Scientist: What is the target, and where does the binder sit?

Colleague: It is UDP-4-amino-4,6-dideoxy-N-acetyl-beta-L-altrosamine N-acetyltransferase from Bacillaceae, or possibly one domain of it. The site is mostly helical, with tryptophans and a proline among charged residues.

Scientist: The target sequence is: MDEFRLRDVERADLPMIWKWRNAEHIRIHMYHDQWIPWEDHVSWFERDQQNPSSYTKLFIYKERPIGVVRFTNIDQKQGTCEWGFYIGDREAPKGAGTAMGMLGLDFMFETVGIRKVCAEVLDVNVASLRFHEKLGFVPEGRLIEQIVREGKFIDVIPMGLFKDGWLKRREILKRGQDDGNRNHRKKGRS

The starting design, a 64-residue minibinder, is: MSEEKKKLVDELKKAMPDVFFKINQEVVNIAKATGASKEERKEWGQGLEKLYEGMQEILRALRR

The predicted pose of the binder on its target:
Amino acid sequence: MDEFRLRDVERADLPMIWKWRNAEHIRIHMYHDQWIPWEDHVSWFERDQQNPSSYTKLFIYKERPIGVVRFTNIDQKQGTCEWGFYIGDREAPKGAGTAMGMLGLDFMFETVGIRKVCAEVLDVNVASLRFHEKLGFVPEGRLIEQIVREGKFIDVIPMGLFKDGWLKRREILKRGQDDGNRNHRKKGRS
Amino acid sequence: MSEEKKKLVDELKKAMPDVFFKINQEVVNIAKATGASKEERKEWGQGLEKLYEGMQEILRALRR
């Protein structure tokens, strides 16, 4: 965990983020899967920087950017937001996704001070469903045939995580990381 | 790698996004001036993605 951190996205990061976001293996798992023209990417960044209802963070491993996590539709009155993320670097270390999720949720629950983070996960994205469950998210319904893609309808699973649930889940995940690190500290294959 | 080489490589790394922005902006200007189709803009954009890859390869080679 000490080798991972978040920072705000800067203008200089945009070429890298653009390349990641337009990579097919990333696009197909996004809610909006279209290839994004450069001018739209720059315009998005300009609006995002001025939007008090969003945070866009670059996820860094040993000073190397490896992913993006975003919090959007932040409603301070209701204490809610939505989130989304991806790992852009194909050589990201094992456990990077979990580390990114933990850092992002800590930021929103403890620094920003919201009470609930929401996600919308495509029903066909089994890996994302399992990832959200690992972090303690709970399914809250099913939006039947919410999306059409290549002539096929896709359901959307809204999921939620409350601050109290995160604080309990985080302690379980920290113990798993400690046990995993002991098992992976490379004392030979013995 | 010497401290002097590391500093110069870091300066190049910092400059590369601005170069990439400039080239992209000129391609966008051409696309607008010629009424480029979505397919043409995507094709030209994919060429710019390869340029970005080449820029990263230069940085990797310099850091060896």

How are its variants judged?

Colleague: Each is compared with the incumbent, the best design so far. All structures and effects on binding here come from computation, and none is measured.

Scientist: The first trial is N24T, in the binder's first helix. What happens?

Colleague: It underperforms in silico. N24 rests against target W38, while the threonine variant has no reliable pose, so contacts cannot explain the loss.

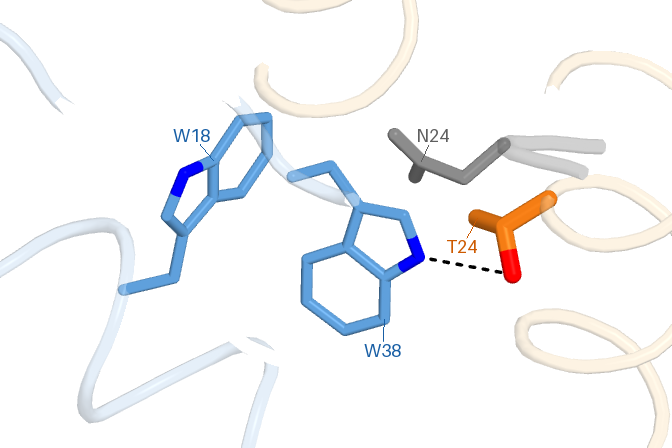
N24T near target W18 and W38, with the old side chain gray, the new one orange and target residues blue. Dashes in these pictures mark polar contacts in a single prediction; a bond that most other predictions lack is treated as absent in the text.

Scientist: What about F21W, in the same helix?

Colleague: This swap also underperforms in silico. Binder F21 nestles against target R11, L14, P15 and W38. Tryptophan may be too bulky there, though its placement is uncertain.

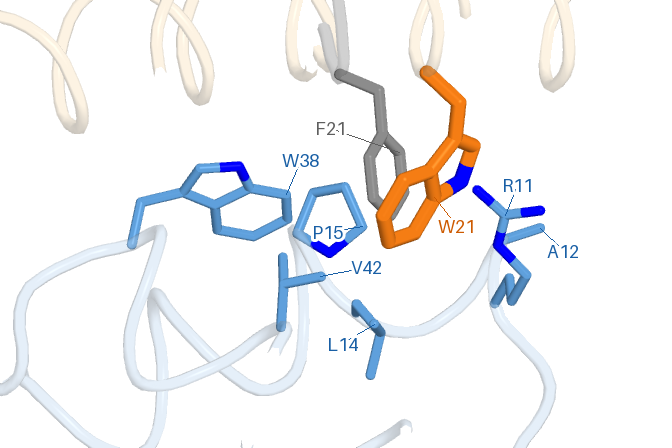
F21W with target R11, A12, L14, P15, W38 and V42.

Scientist: And F20M, next door?

Colleague: In silico, it underperforms the starting design. Binder F20 lies against target P15, W18 and W38. Methionine yields no dependable model, but a flexible chain plausibly suits those rings less than a flat aromatic face does.

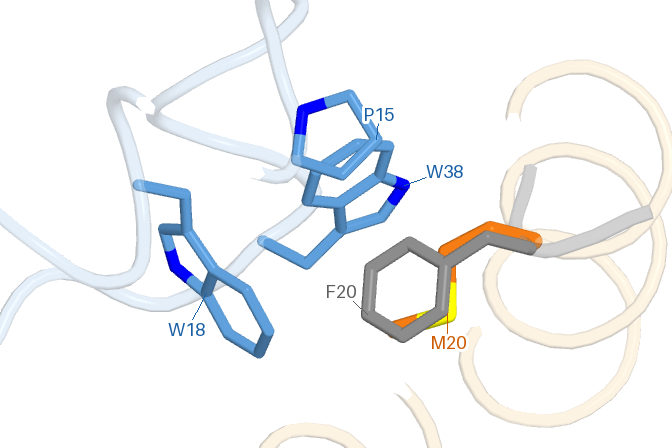
F20M with target P15, W18 and W38.

Scientist: How does N24A fare?

Colleague: It outperforms in silico by a wide margin and becomes the incumbent. Alanine keeps the contact with target W38. Elsewhere, binder E49 gains packing against target W35, while binder E53 loses its packing against target K19. A small, helix-favoring residue probably lets the helix settle against the tryptophan.

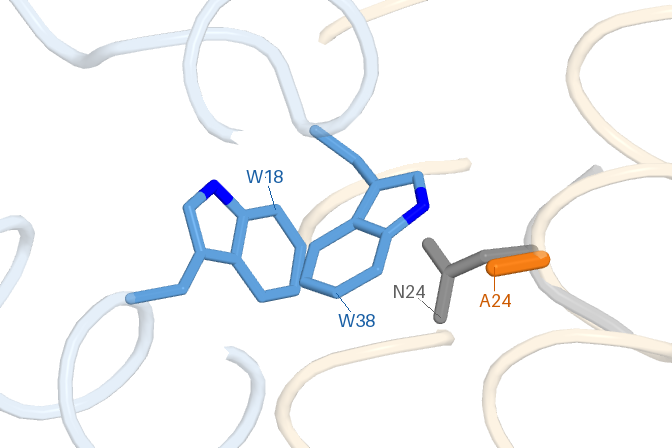
N24A with target W18 and W38.

Scientist: With A24 in place, what does P17L do in the first helix?

Colleague: It outperforms the incumbent in silico and is kept. Proline touches target A12, whereas leucine meets target P15. The gain may reflect better nonpolar contact, a more regular helix, or both.

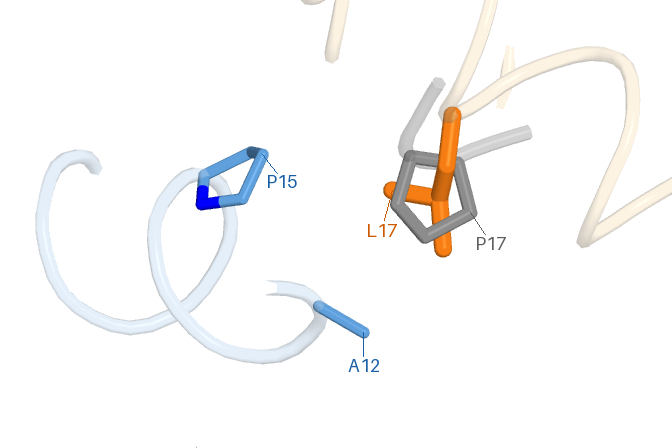
P17L with target A12 and P15.

Scientist: Farther along that helix, what about V28N?

Colleague: That swap underperforms badly in silico. Both side chains lean on target E39, so the contacts don't explain the difference. Asparagine may pay more for shedding water there.

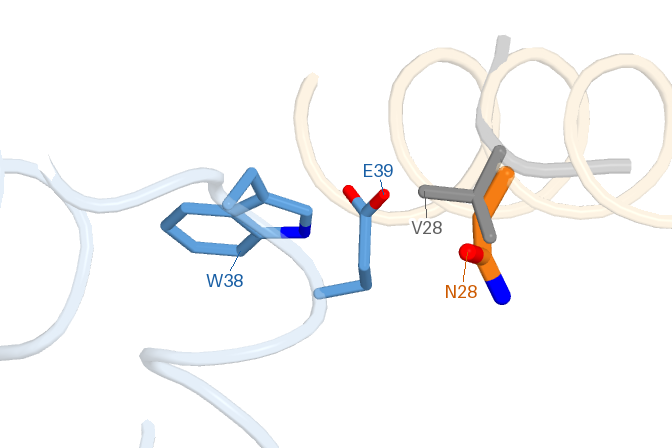
V28N with target W38 and E39.

Scientist: What comes of A24L?

Colleague: Leucine underperforms heavily in silico. Alanine fits against target W38, but the leucine variant cannot be placed with confidence. Since both residues are nonpolar and favor helices, size is the likely problem.

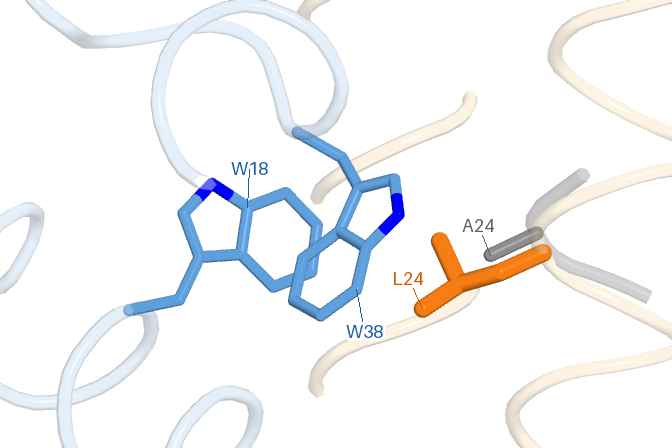
A24L with target W18 and W38.

Scientist: And the trial of F21L?

Colleague: In silico, it underperforms by a large margin. In the incumbent, F21 touches target R11, P15 and W38, and leucine retains only W38. Hydrophobicity alone seems insufficient without the ring's reach.

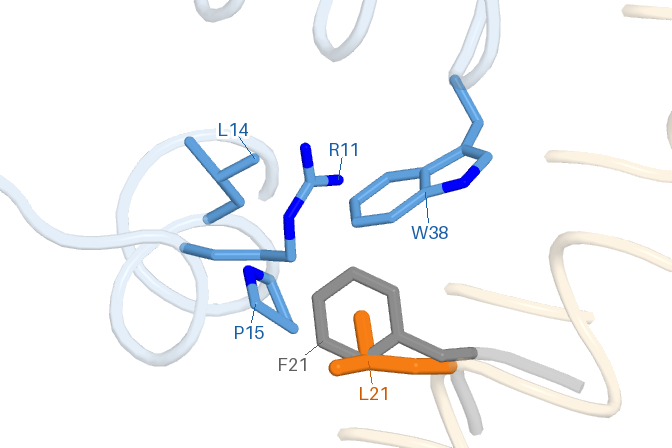
F21L with target R11, L14, P15 and W38.

Scientist: E53K reverses a charge in the binder's second helix. What is the result?

Colleague: It underperforms in silico. Here E53 lies against target K19 and forms a salt bridge with it, while lysine hardly reaches that residue. Replacing an attractive pair with like charges probably accounts for the loss.

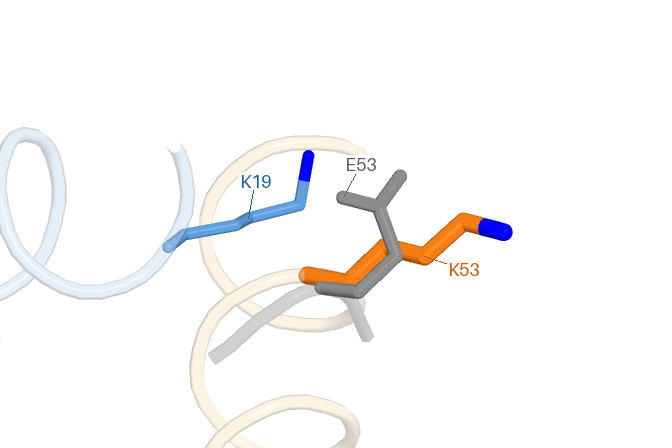
E53K with target K19.

Scientist: Back in the first helix, how does F21E do?

Colleague: Glutamate underperforms the incumbent in silico. It trades the ring's contacts with target R11, P15 and W38 for a salt bridge to R11. That bridge may offer partial compensation, which would fit a milder loss than leucine's.

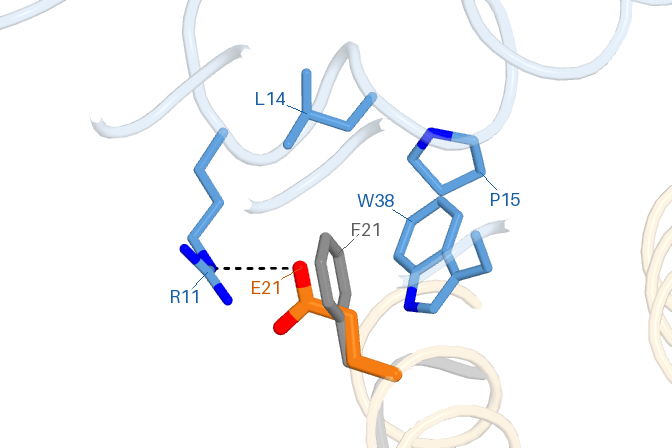
F21E with target R11, L14, P15 and W38.

Scientist: What about E49I, in the second helix?

Colleague: This swap outperforms in silico, joining A24 and L17 in the incumbent. Glutamate contacts target W18 and W35 and hydrogen-bonds to W35. Isoleucine instead sits against target W18 and K19, and binder K42 now lies near the like-charged target R27. Nonpolar contact with the tryptophan ring and lysine's carbon chain apparently outweighs the lost hydrogen bond.

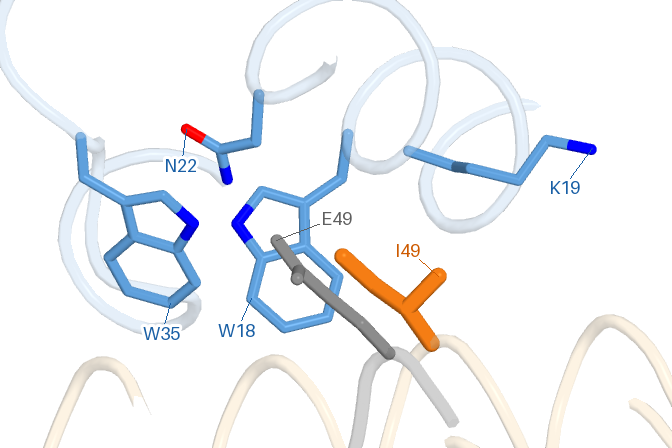
E49I with target W18, K19, N22 and W35.

Scientist: How does A24W compare with that incumbent?

Colleague: It underperforms severely in silico. Where alanine touches only target W38, tryptophan also reaches P15 and W18. Binder K38 gains contact with target W35, binder I49 meets target P15, and binder Y52 hydrogen-bonds to the backbone of target A12. However, binder F20 loses target W38, binder L48 loses target W18, and binder K42 moves away from target R27. The large ring seems to shift the interface, adding contacts at the expense of better ones.

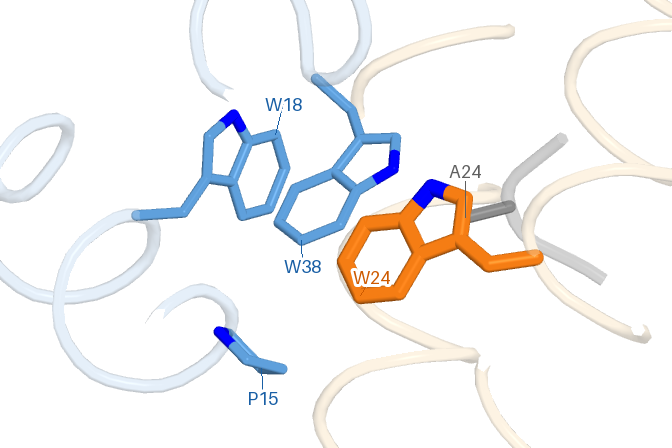
A24W with target P15, W18 and W38.

Scientist: And K42R, in the second helix?

Colleague: The two designs are roughly level in silico, so lysine stays. Either side chain rests on target W35 and holds a positive charge near target R27, leaving the chemistry much the same.

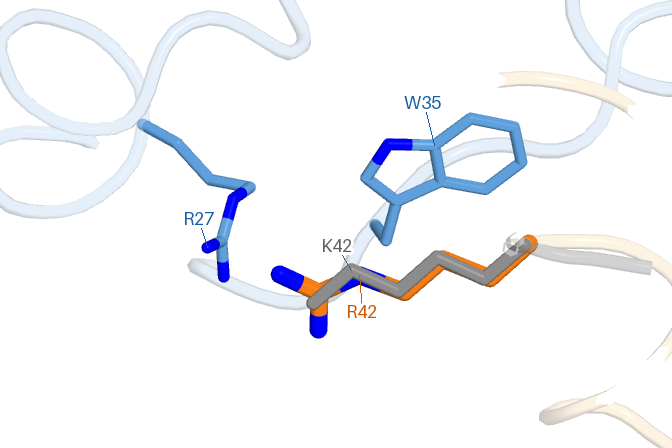
K42R with target R27 and W35.

Scientist: What does I49R do?

Colleague: Arginine greatly underperforms isoleucine in silico. Packing against target W18 and K19 dwindles to a glancing touch on W18. Binder L17 also loses a contact it has in the incumbent with target A12, and binder K42 is no longer near target R27. A positive charge is probably unwelcome beside target K19, especially at the cost of nonpolar contact.

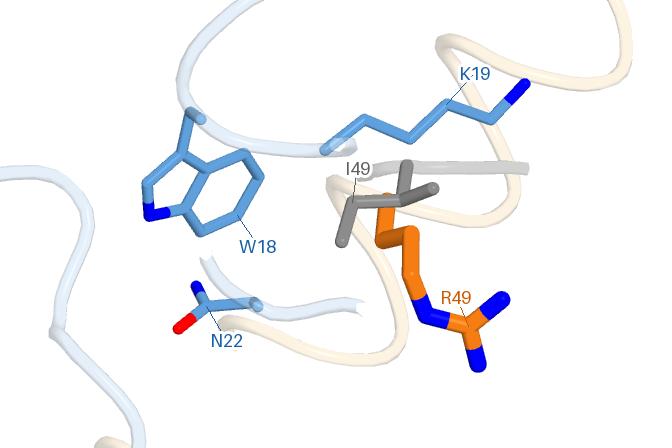
I49R with target W18, K19 and N22.

Scientist: How does F20E turn out?

Colleague: It underperforms sharply in silico. No trustworthy pose emerges to compare with phenylalanine's contacts on target P15, W18 and W38. A charged group would presumably be costly to bury among those rings.

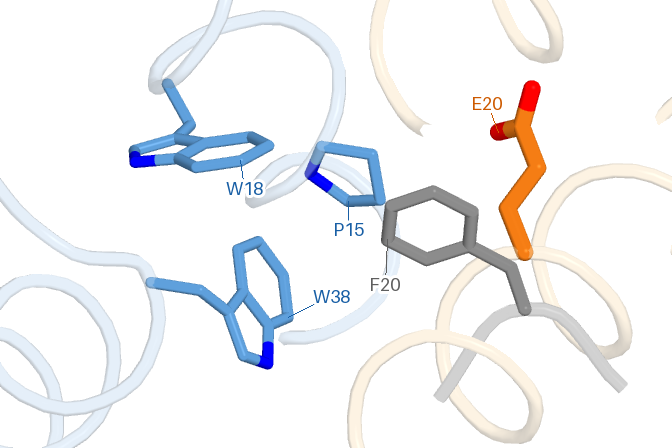
F20E with target P15, W18 and W38.

Scientist: And F21E, now that the binder carries I49?

Colleague: Again it underperforms in silico. The salt bridge to target R11 returns, replacing the ring's packing against target R11, L14, P15 and W38. The preference for phenylalanine holds in both backgrounds.

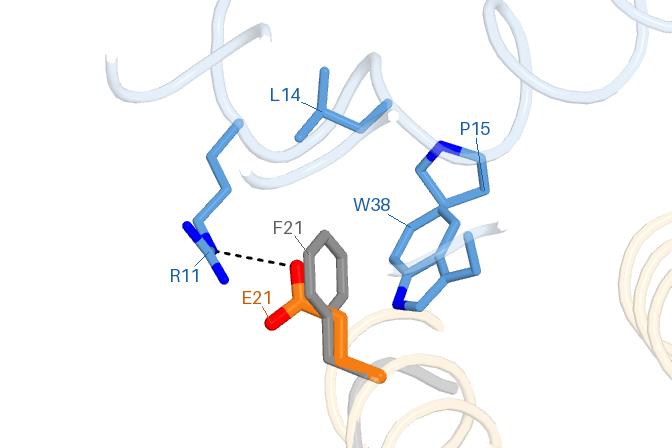
F21E with target R11, L14, P15 and W38.

Scientist: Which design is best overall?

Colleague: The one carrying P17L, N24A and E49I, which far outperforms the start in silico and has a confidently predicted interface. Its sequence is: MSEEKKKLVDELKKAMLDVFFKIAQEVVNIAKATGASKEERKEWGQGLIKLYEGMQEILRALRR

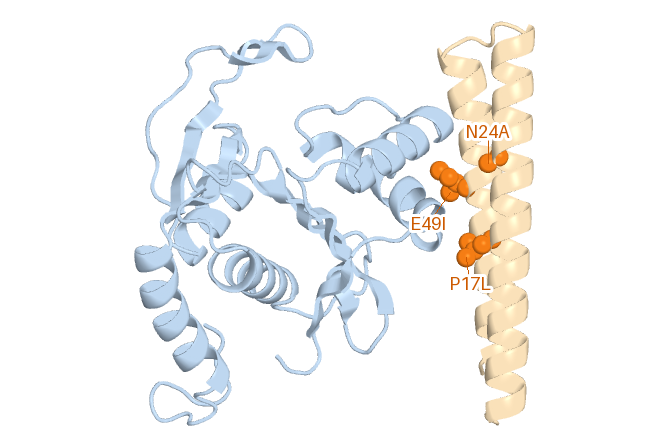
The whole final complex, with the target pale blue, the binder pale orange and side chains that differ from the start as orange spheres.

Scientist: So what does this target want from a binder?

Colleague: The predictions favor close nonpolar coverage of target P15, W18 and W38. On the binder's first helix, that means phenylalanine at 20 and 21, leucine at 17, a small alanine at 24, and valine over asparagine at 28. On the second, they favor isoleucine over either charged residue tried at 49, and glutamate over lysine at 53, facing target K19. Lysine and arginine serve about equally at 42.

In the model, binder R41 also forms a salt bridge with target E39, binder L48 meets target W18, and binder Y52 covers target P15, M16 and K19, though no swap tests their importance. The predictions argue against bulky or branched residues at 24, replacing either phenylalanine, and placing positive charge beside target K19.